The target was the bacterial enzyme dTDP-4-dehydrorhamnose 3,5-epimerase. Its site was a patch of loops, flanked by a strand and a helix, where charged side chains surrounded a few aromatic and aliphatic ones.

Target sequence: MNVIKTEIPEVLIFEPKVFGDERGFFMESFNQRLFEEATGRKVEFVQDNHSKSSKGVLRGLHFQRAPYAQGKLVRCVSGEVYDVAVDIRKNSKTFGRWVGITLSAENKKQLWIPEGFAHGFMTLTDNTEFLYKTTNYYHPESECSILWSDQYINIEWPNVENIILSQKDRNADSLKLLVENKII

The starting design, a 72-residue minibinder: MSRTARRLREALEDFRAYLRVVLEVARDAKRQGSRRDGKHAGQLFELFWAEFVVDLREIADAARRGDDDADQ

Co-folded model of the target and the binder:
Amino acid sequence: MNVIKTEIPEVLIFEPKVFGDERGFFMESFNQRLFEEATGRKVEFVQDNHSKSSKGVLRGLHFQRAPYAQGKLVRCVSGEVYDVAVDIRKNSKTFGRWVGITLSAENKKQLWIPEGFAHGFMTLTDNTEFLYKTTNYYHPESECSILWSDQYINIEWPNVENIILSQKDRNADSLKLLVENKII
Amino acid sequence: MSRTARRLREALEDFRAYLRVVLEVARDAKRQGSRRDGKHAGQLFELFWAEFVVDLREIADAARRGDDDADQ
Repeated sequence: MNVIKTEIPEVLIFEPKVFGDERGFFMESFNQRLFEEATGRKVEFVQDNHSKSSKGVLRGLHFQRAPYAQGKLVRCVSGEVYDVAVDIRKNSKTFGRWVGITLSAENKKQLWIPEGFAHGFMTLTDNTEFLYKTTNYYHPESECSILWSDQYINIEWPNVENIILSQKDRNADSLKLLVENKII
Repeated sequence: MSRTARRLREALEDFRAYLRVVLEVARDAKRQGSRRDGKHAGQLFELFWAEFVVDLREIADAARRGDDDADQ
């Protein structure tokens, strides 16, 4: 497994070793010992999620408030996404900064998004299937959204003709408002 | 200490902590010659200043309503 640091040190890119021949490929898509060695922490993934979306669907930016915060290990198993992690730890030197990466079935890359980060992704292909492991259970009462197009964060999303958003994500609050209201 | 004084102290302590981070980012940006990181420090300051101003306004409004109790 290859581990690549991003501009935000706690956000890591994982590249599994892929073994292939004319029949197809095999990889360890997750190895807990190697993950804990790379991150320097113990991990307990308690929930796996799977979504399928058409092209141009944007989901995010999402987080759960403490004590229900989630770390996420994310990957794309069919198609392609642009995936984003945003630092929302208020005592962090990188608060409000973000990392974006293309994840695809072809590149098999994974992104580790620790607790204290908001997450979002935009699908770049039809029939895109996205899988991720979380370190805490879904808790709808603590789930919050930050506006995908927030001007402070200023994520450079890929250009797609029509961005498809849920009503909740379309109408999410700005980072500034969430900070002022003590949500963050 | 009065409720108003306690809330003001807490808001000041929080802002000081955030300002310390802002100043550290600014120092690192200057040392490294990073215009992007210098801009980031300014944006952090604006954000945390805005939160602090909201805190002060809410504390002042509560004090004006007489919410400061016998805690002194």

All structures and binding effects described here were computed, not measured. Each step made replacements in the incumbent, the best design so far. The binder faced the target with two helices, the second supplying most of the contacts.

The first step made Leu44Asp and Leu47Phe. Both binder leucines lay against target Phe95. Leu44 also made a backbone hydrogen bond to target Tyr152, and Leu47 touched Tyr152, Lys176 and Val179. Of the two designs, the incumbent was by far the better predicted binder. The variant had no reliable placement, perhaps because a carboxylate is costly to bury against an aromatic ring.

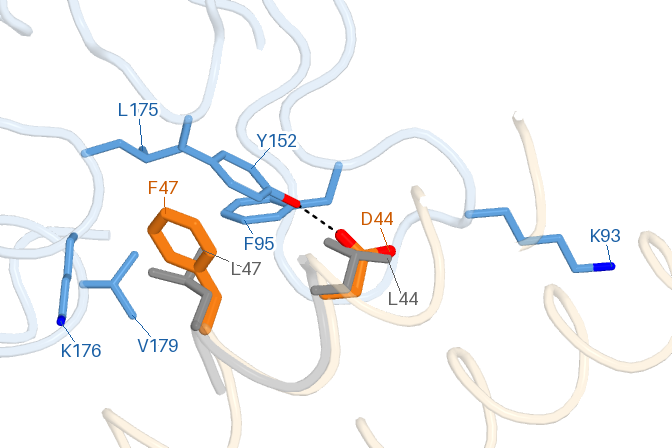
Leu44Asp and Leu47Phe near target Phe95 and Tyr152, with old side chains gray, new ones orange and target residues blue. These views use one predicted model apiece and draw its polar contacts as dashes; only those that persist from model to model count as bonds in the text.

Next came Arg36Gln and Glu51Asp. Binder Arg36 formed a salt bridge with target Glu7, while binder Glu51 bridged Lys90 and Lys182 and rested on Val179. The predicted effect on binding was a large reduction, and the model could not settle on a complex. Aspartate kept the charge but may have been too short to reach both lysines, and glutamine could not form a salt bridge.

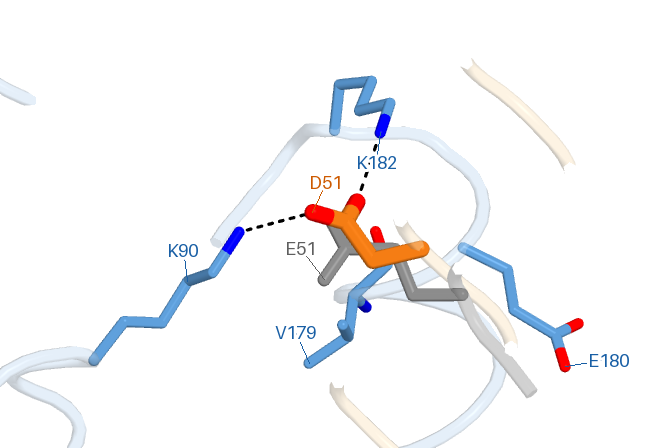
Glu51Asp near target Lys90, Val179 and Lys182.

Gln43Asp and Leu47Met changed two binder residues that leaned on target Tyr152. Predicted binding worsened. Asp43 still met Tyr152, while Met47 gained Leu175 and lost Phe95. Either a charge beside the tyrosine or the altered packing could have been responsible.

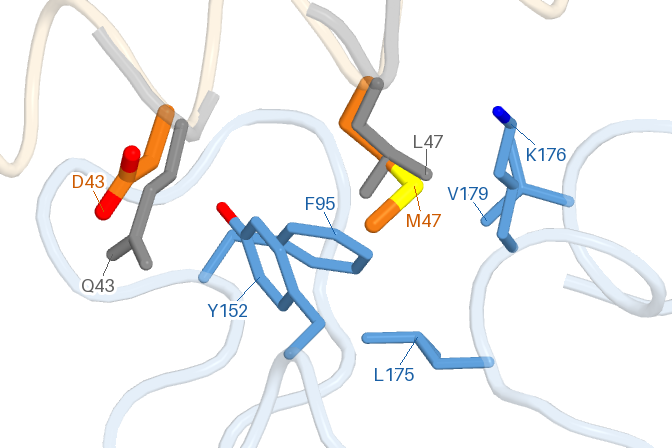
Gln43Asp and Leu47Met near target Phe95, Tyr152 and Leu175.

Leu44Gln and Glu51Asn altered the binder's contact with target Phe95 and its bridges to Lys90 and Lys182. The variant was dropped as a much weaker predicted binder. No dependable pose emerged, plausibly because amides supplied neither a greasy surface for the ring nor a charge for the lysines.

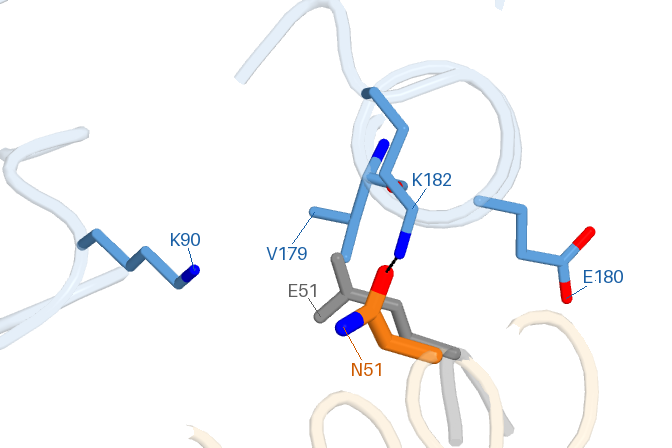
Glu51Asn near target Lys90 and Lys182.

The fifth step evaluated Tyr18Gln, Leu47Lys and Phe48Ile. Binder Tyr18 touched and hydrogen-bonded to target Lys90, and Leu47 and Phe48 both covered Phe95. The result was a far looser predicted binder, with an uncertain position on the target. Lys47 would have put a positive charge on a nonpolar patch beside target Lys176, though the other replacements may also have mattered.

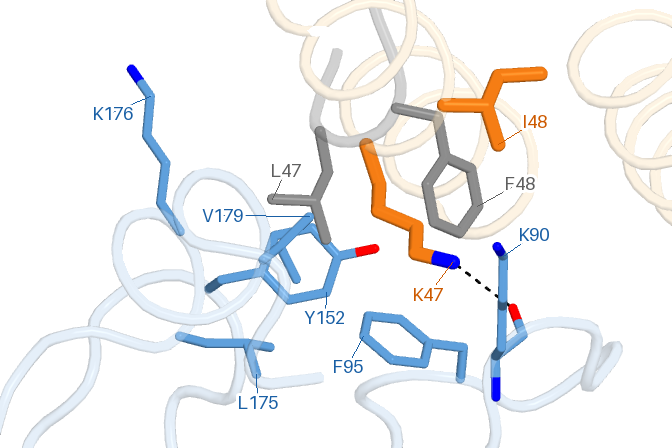
Leu47Lys and Phe48Ile near target Phe95, Lys176 and Val179.

Tyr18Asp and Leu44Phe returned to binder residues facing target Lys90 and Phe95, respectively. With these made, binding would probably be compromised. Asp18 did form a salt bridge with Lys90, and Phe44 spread across Phe95, Gly96, Tyr152 and Leu175. However, binder His40 lost Thr94 and Leu47 lost Phe95, so the larger ring may have displaced its neighbors. New contacts did not guarantee a better prediction.

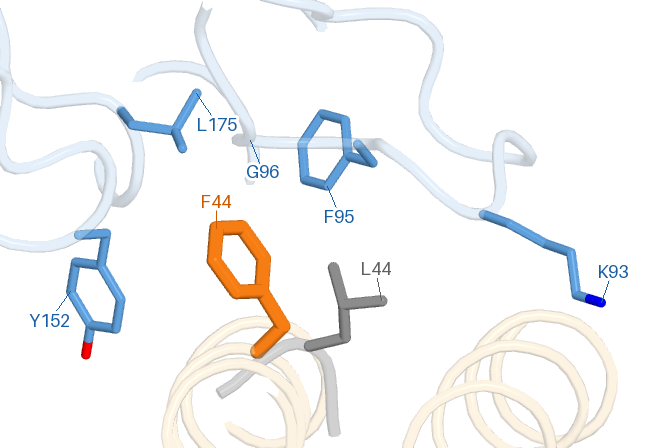
Leu44Phe near target Phe95, Gly96, Tyr152 and Leu175.

Asp28Pro and Phe48Met replaced the binder's salt bridge to target Lys93 and its ring against Phe95. Between variant and incumbent, the prediction strongly favored the incumbent. Neither new residue kept a lasting contact, and binder Leu47 left Val179. Proline, which lacks a backbone amide hydrogen, may also have distorted the first helix.

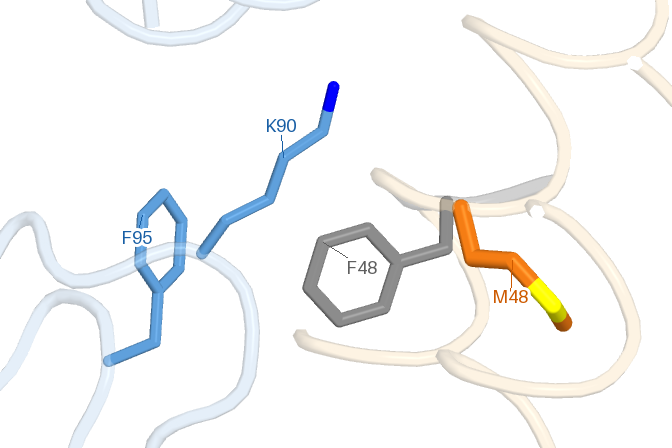
Phe48Met near target Lys90 and Phe95.

In the eighth step, Leu44Ile and Val54Gly changed binder residues resting on target Phe95 and Glu180. The computed effect was about neutral, and the incumbent stayed. Ile44 kept Phe95 without the backbone bond to Tyr152, and Gly54 made no consistent contact. A similarly sized hydrophobe seemed acceptable at 44, and the valine at 54 seemed dispensable.

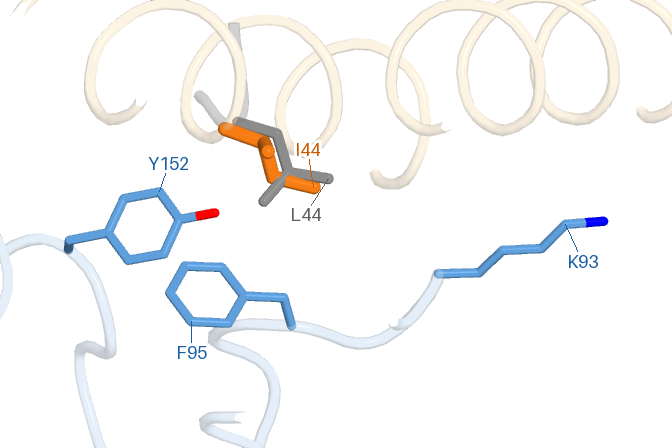
Leu44Ile near target Phe95 and Tyr152.

Arg36Ile and Glu51Tyr replaced the binder's charged partners for target Glu7, Lys90 and Lys182. Predicted binding fell steeply, and no trustworthy complex was found. As in the second step, disturbing salt bridges at both places may have left too little to orient the helix.

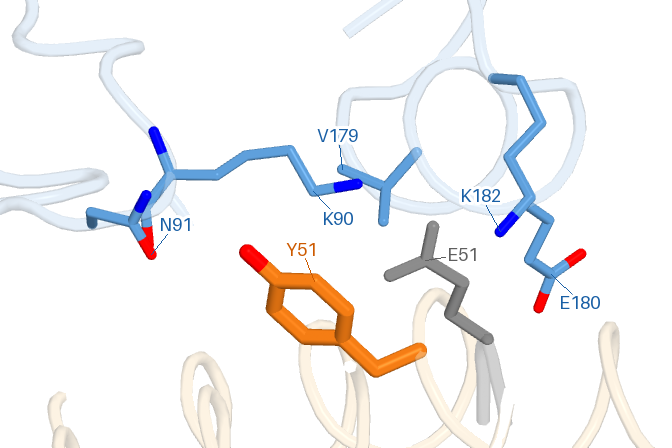
Glu51Tyr, overlaid on the earlier design's pose, near target Lys90 and Lys182.

Tyr18Met, Leu44Ile and Leu47Ser followed, at binder positions touching target Lys90 and the Phe95 patch. This variant was discarded, with far worse predicted binding and no clear placement. Since Ile44 had been tolerated earlier, suspicion fell on small, polar Ser47, on Met18, or on the combination.

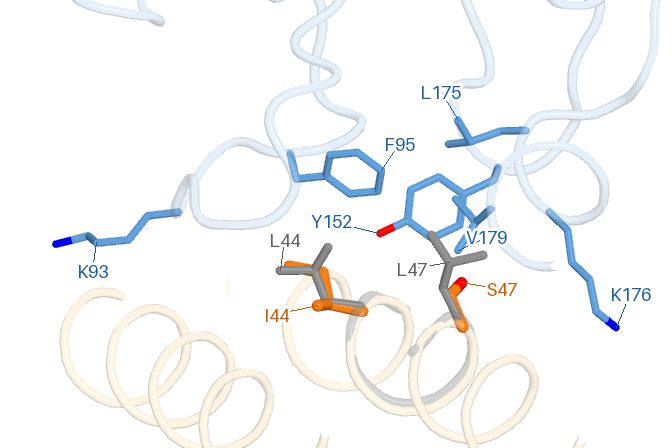
Leu44Ile and Leu47Ser, overlaid on the earlier design's pose, near target Phe95, Tyr152 and Val179.

The eleventh step evaluated Glu13Arg and Tyr18His. Binder Glu13 had no regular contact with the target, whereas Tyr18 hydrogen-bonded to Lys90. The result was a tighter predicted binder, which became the incumbent. Arg13 also stayed clear of the target, and His18 only grazed Lys90 and Asn91. The contacts did not explain the gain.

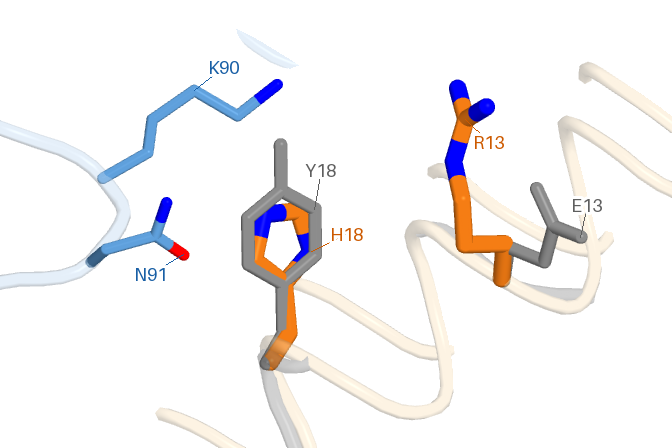
Glu13Arg and Tyr18His, with target Lys90 and Asn91.

Val21Tyr, Glu24Lys and Leu44Arg came next. Binder Val21 touched target Asn91 and Lys93, Glu24 touched Lys93, and Leu44 lay on Phe95. If these were made, binding would be expected to suffer badly. The pose was unresolved. Possible causes included crowding at 21, repulsion between Lys24 and target Lys93, and a buried charge at 44.

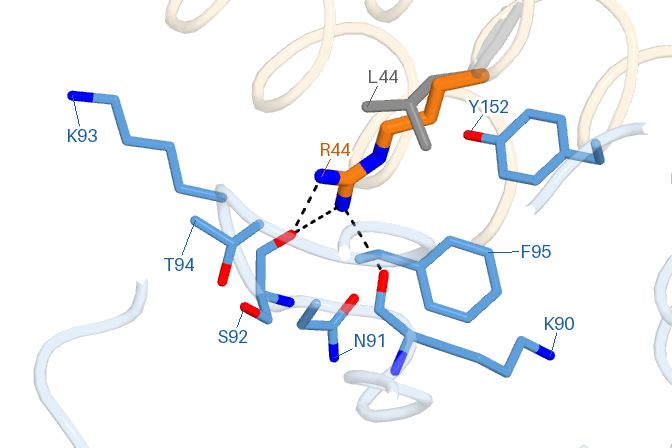
Leu44Arg near target Lys93, Phe95 and Tyr152.

Val21Gln, Gln43Ile and Val54Ser changed binder residues on the target's Asn91 loop, Tyr152 and Glu180, respectively. The better predicted binder was the variant, and all three were carried forward. Gln21 hydrogen-bonded to the backbone of Lys90 and Ser92, Ile43 lay on Tyr152, and Ser54 stayed against Glu180. Binder Glu46 gained a hydrogen bond to Tyr152, while Leu47 lost Phe95 and Val179. An amide suits exposed loop backbone and isoleucine suits a ring, but the credit could not be divided.

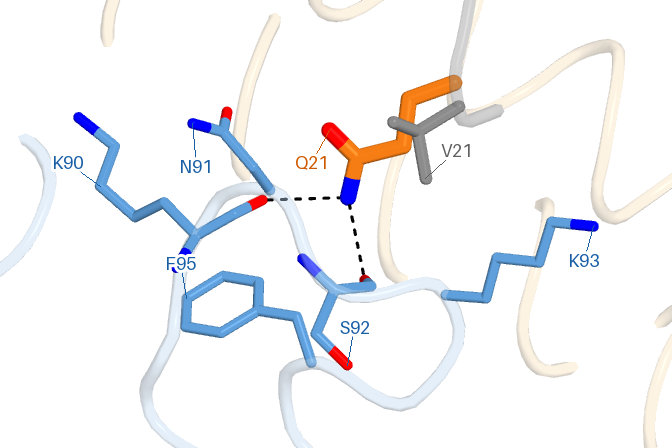
Val21Gln near target Lys90, Asn91 and Ser92.

The fourteenth step made Gln21Ser, Leu47Val and Phe48Met. Binder Gln21 held the loop backbone, Leu47 now touched target Tyr152, Leu175 and Lys176, and Phe48 touched Lys90 and Phe95. The modelled effect was a severe reduction in binding, with no convincing pose. All three new side chains were smaller and may have fallen short of their partners.

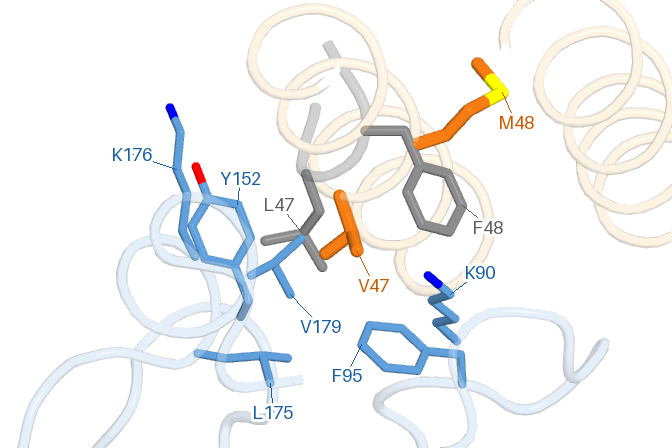
Leu47Val and Phe48Met near target Phe95, Tyr152 and Leu175.

Glu46Val and Glu51Tyr removed the binder's hydrogen bond to target Tyr152 and the bridges from position 51 to Lys90 and Lys182. Predicted binding declined. Val46 still touched Tyr152, Tyr51 lay against both lysines and Val179, and binder Glu58 picked up a salt bridge to Lys182. Packing at 51 apparently could not substitute for a well-placed charge, although Val46 may have shared the blame.

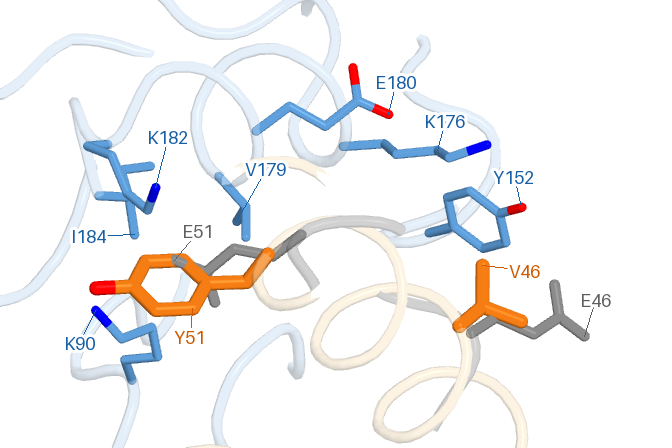
Glu46Val and Glu51Tyr near target Lys90, Tyr152 and Lys182.

Glu46Lys and Glu58Arg reversed two binder charges, one on target Tyr152 and one with no stable contact. The variant was a keeper, predicted to bind better, and became the incumbent. Lys46 rested on Tyr152 without the hydrogen bond, suggesting that bond was expendable. Arg58 lay along Lys182 despite their like charges, and both it and binder Ser54 hydrogen-bonded to the backbone of Glu180. These bonds may have secured the edge of the interface.

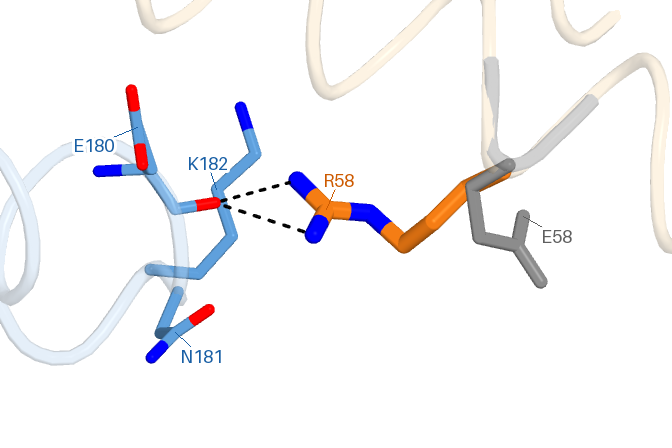
Glu58Arg near target Glu180, Asn181 and Lys182.

Gln21Glu and Asp55Gln were then evaluated. Binder Gln21 bonded to the backbone of target Lys90 and Ser92, and Asp55 formed a salt bridge with Lys182. The resulting binder was predicted to be much looser than the incumbent. Glu21 merely brushed Asn91 and Lys93, probably because a carboxylate cannot donate hydrogen bonds to backbone carbonyls. Gln55 bonded to the Glu180 backbone but gave up the salt bridge, and binder Lys46 and Arg58 came away from Tyr152 and Lys182.

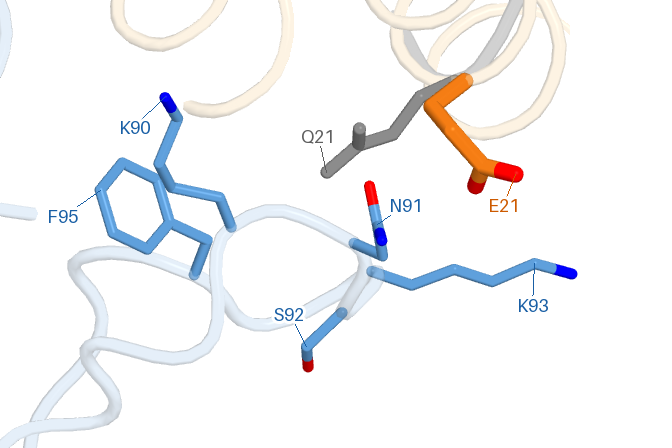
Gln21Glu near target Lys90, Asn91, Ser92 and Lys93.

The best design overall came from the sixteenth step and carried Glu13Arg, Tyr18His, Val21Gln, Gln43Ile, Glu46Lys, Val54Ser and Glu58Arg. Its interface was confidently modelled, and its predicted binding was far better than that of the starting design.

Final sequence: MSRTARRLREALRDFRAHLRQVLEVARDAKRQGSRRDGKHAGILFKLFWAEFVSDLRRIADAARRGDDDADQ

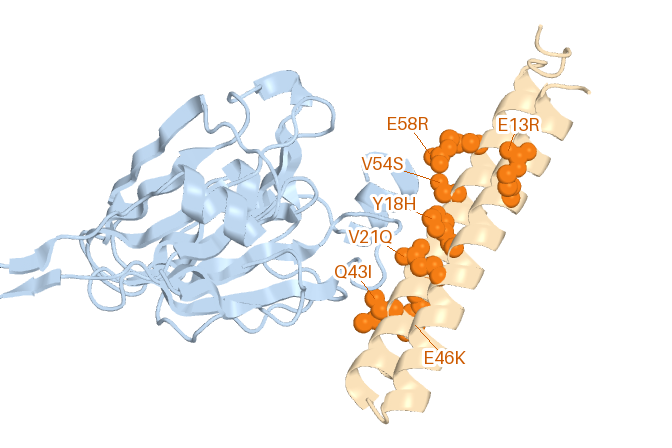
The final complex, with the target pale blue, the binder pale orange and side chains that differ from the start as orange spheres.

Because replacements always came in groups, the preferences at single positions remained inferences. At the center, the predictions favored a close nonpolar fit to target Phe95, Tyr152 and Leu175, with leucine or perhaps isoleucine at binder position 44, leucine at 47 and phenylalanine at 48. Around this, they favored keeping binder Glu51 between target Lys90 and Lys182, Asp55 by Lys182, Asp28 by Lys93 and Arg36 by Glu7. Binder His40 and Asp37, both facing target Arg97, were never tested.

The predicted gains came at the rim. They accompanied histidine at binder position 18, isoleucine and lysine at 43 and 46 against target Tyr152, and hydrogen bond donors at 21, 54 and 58 that reached the target's backbone. The predictions disfavored designs that put polar or charged side chains at 44 or 47, reshaped 47 or 48, shortened or neutralized Glu51, or replaced Gln21 with a short or acidic residue.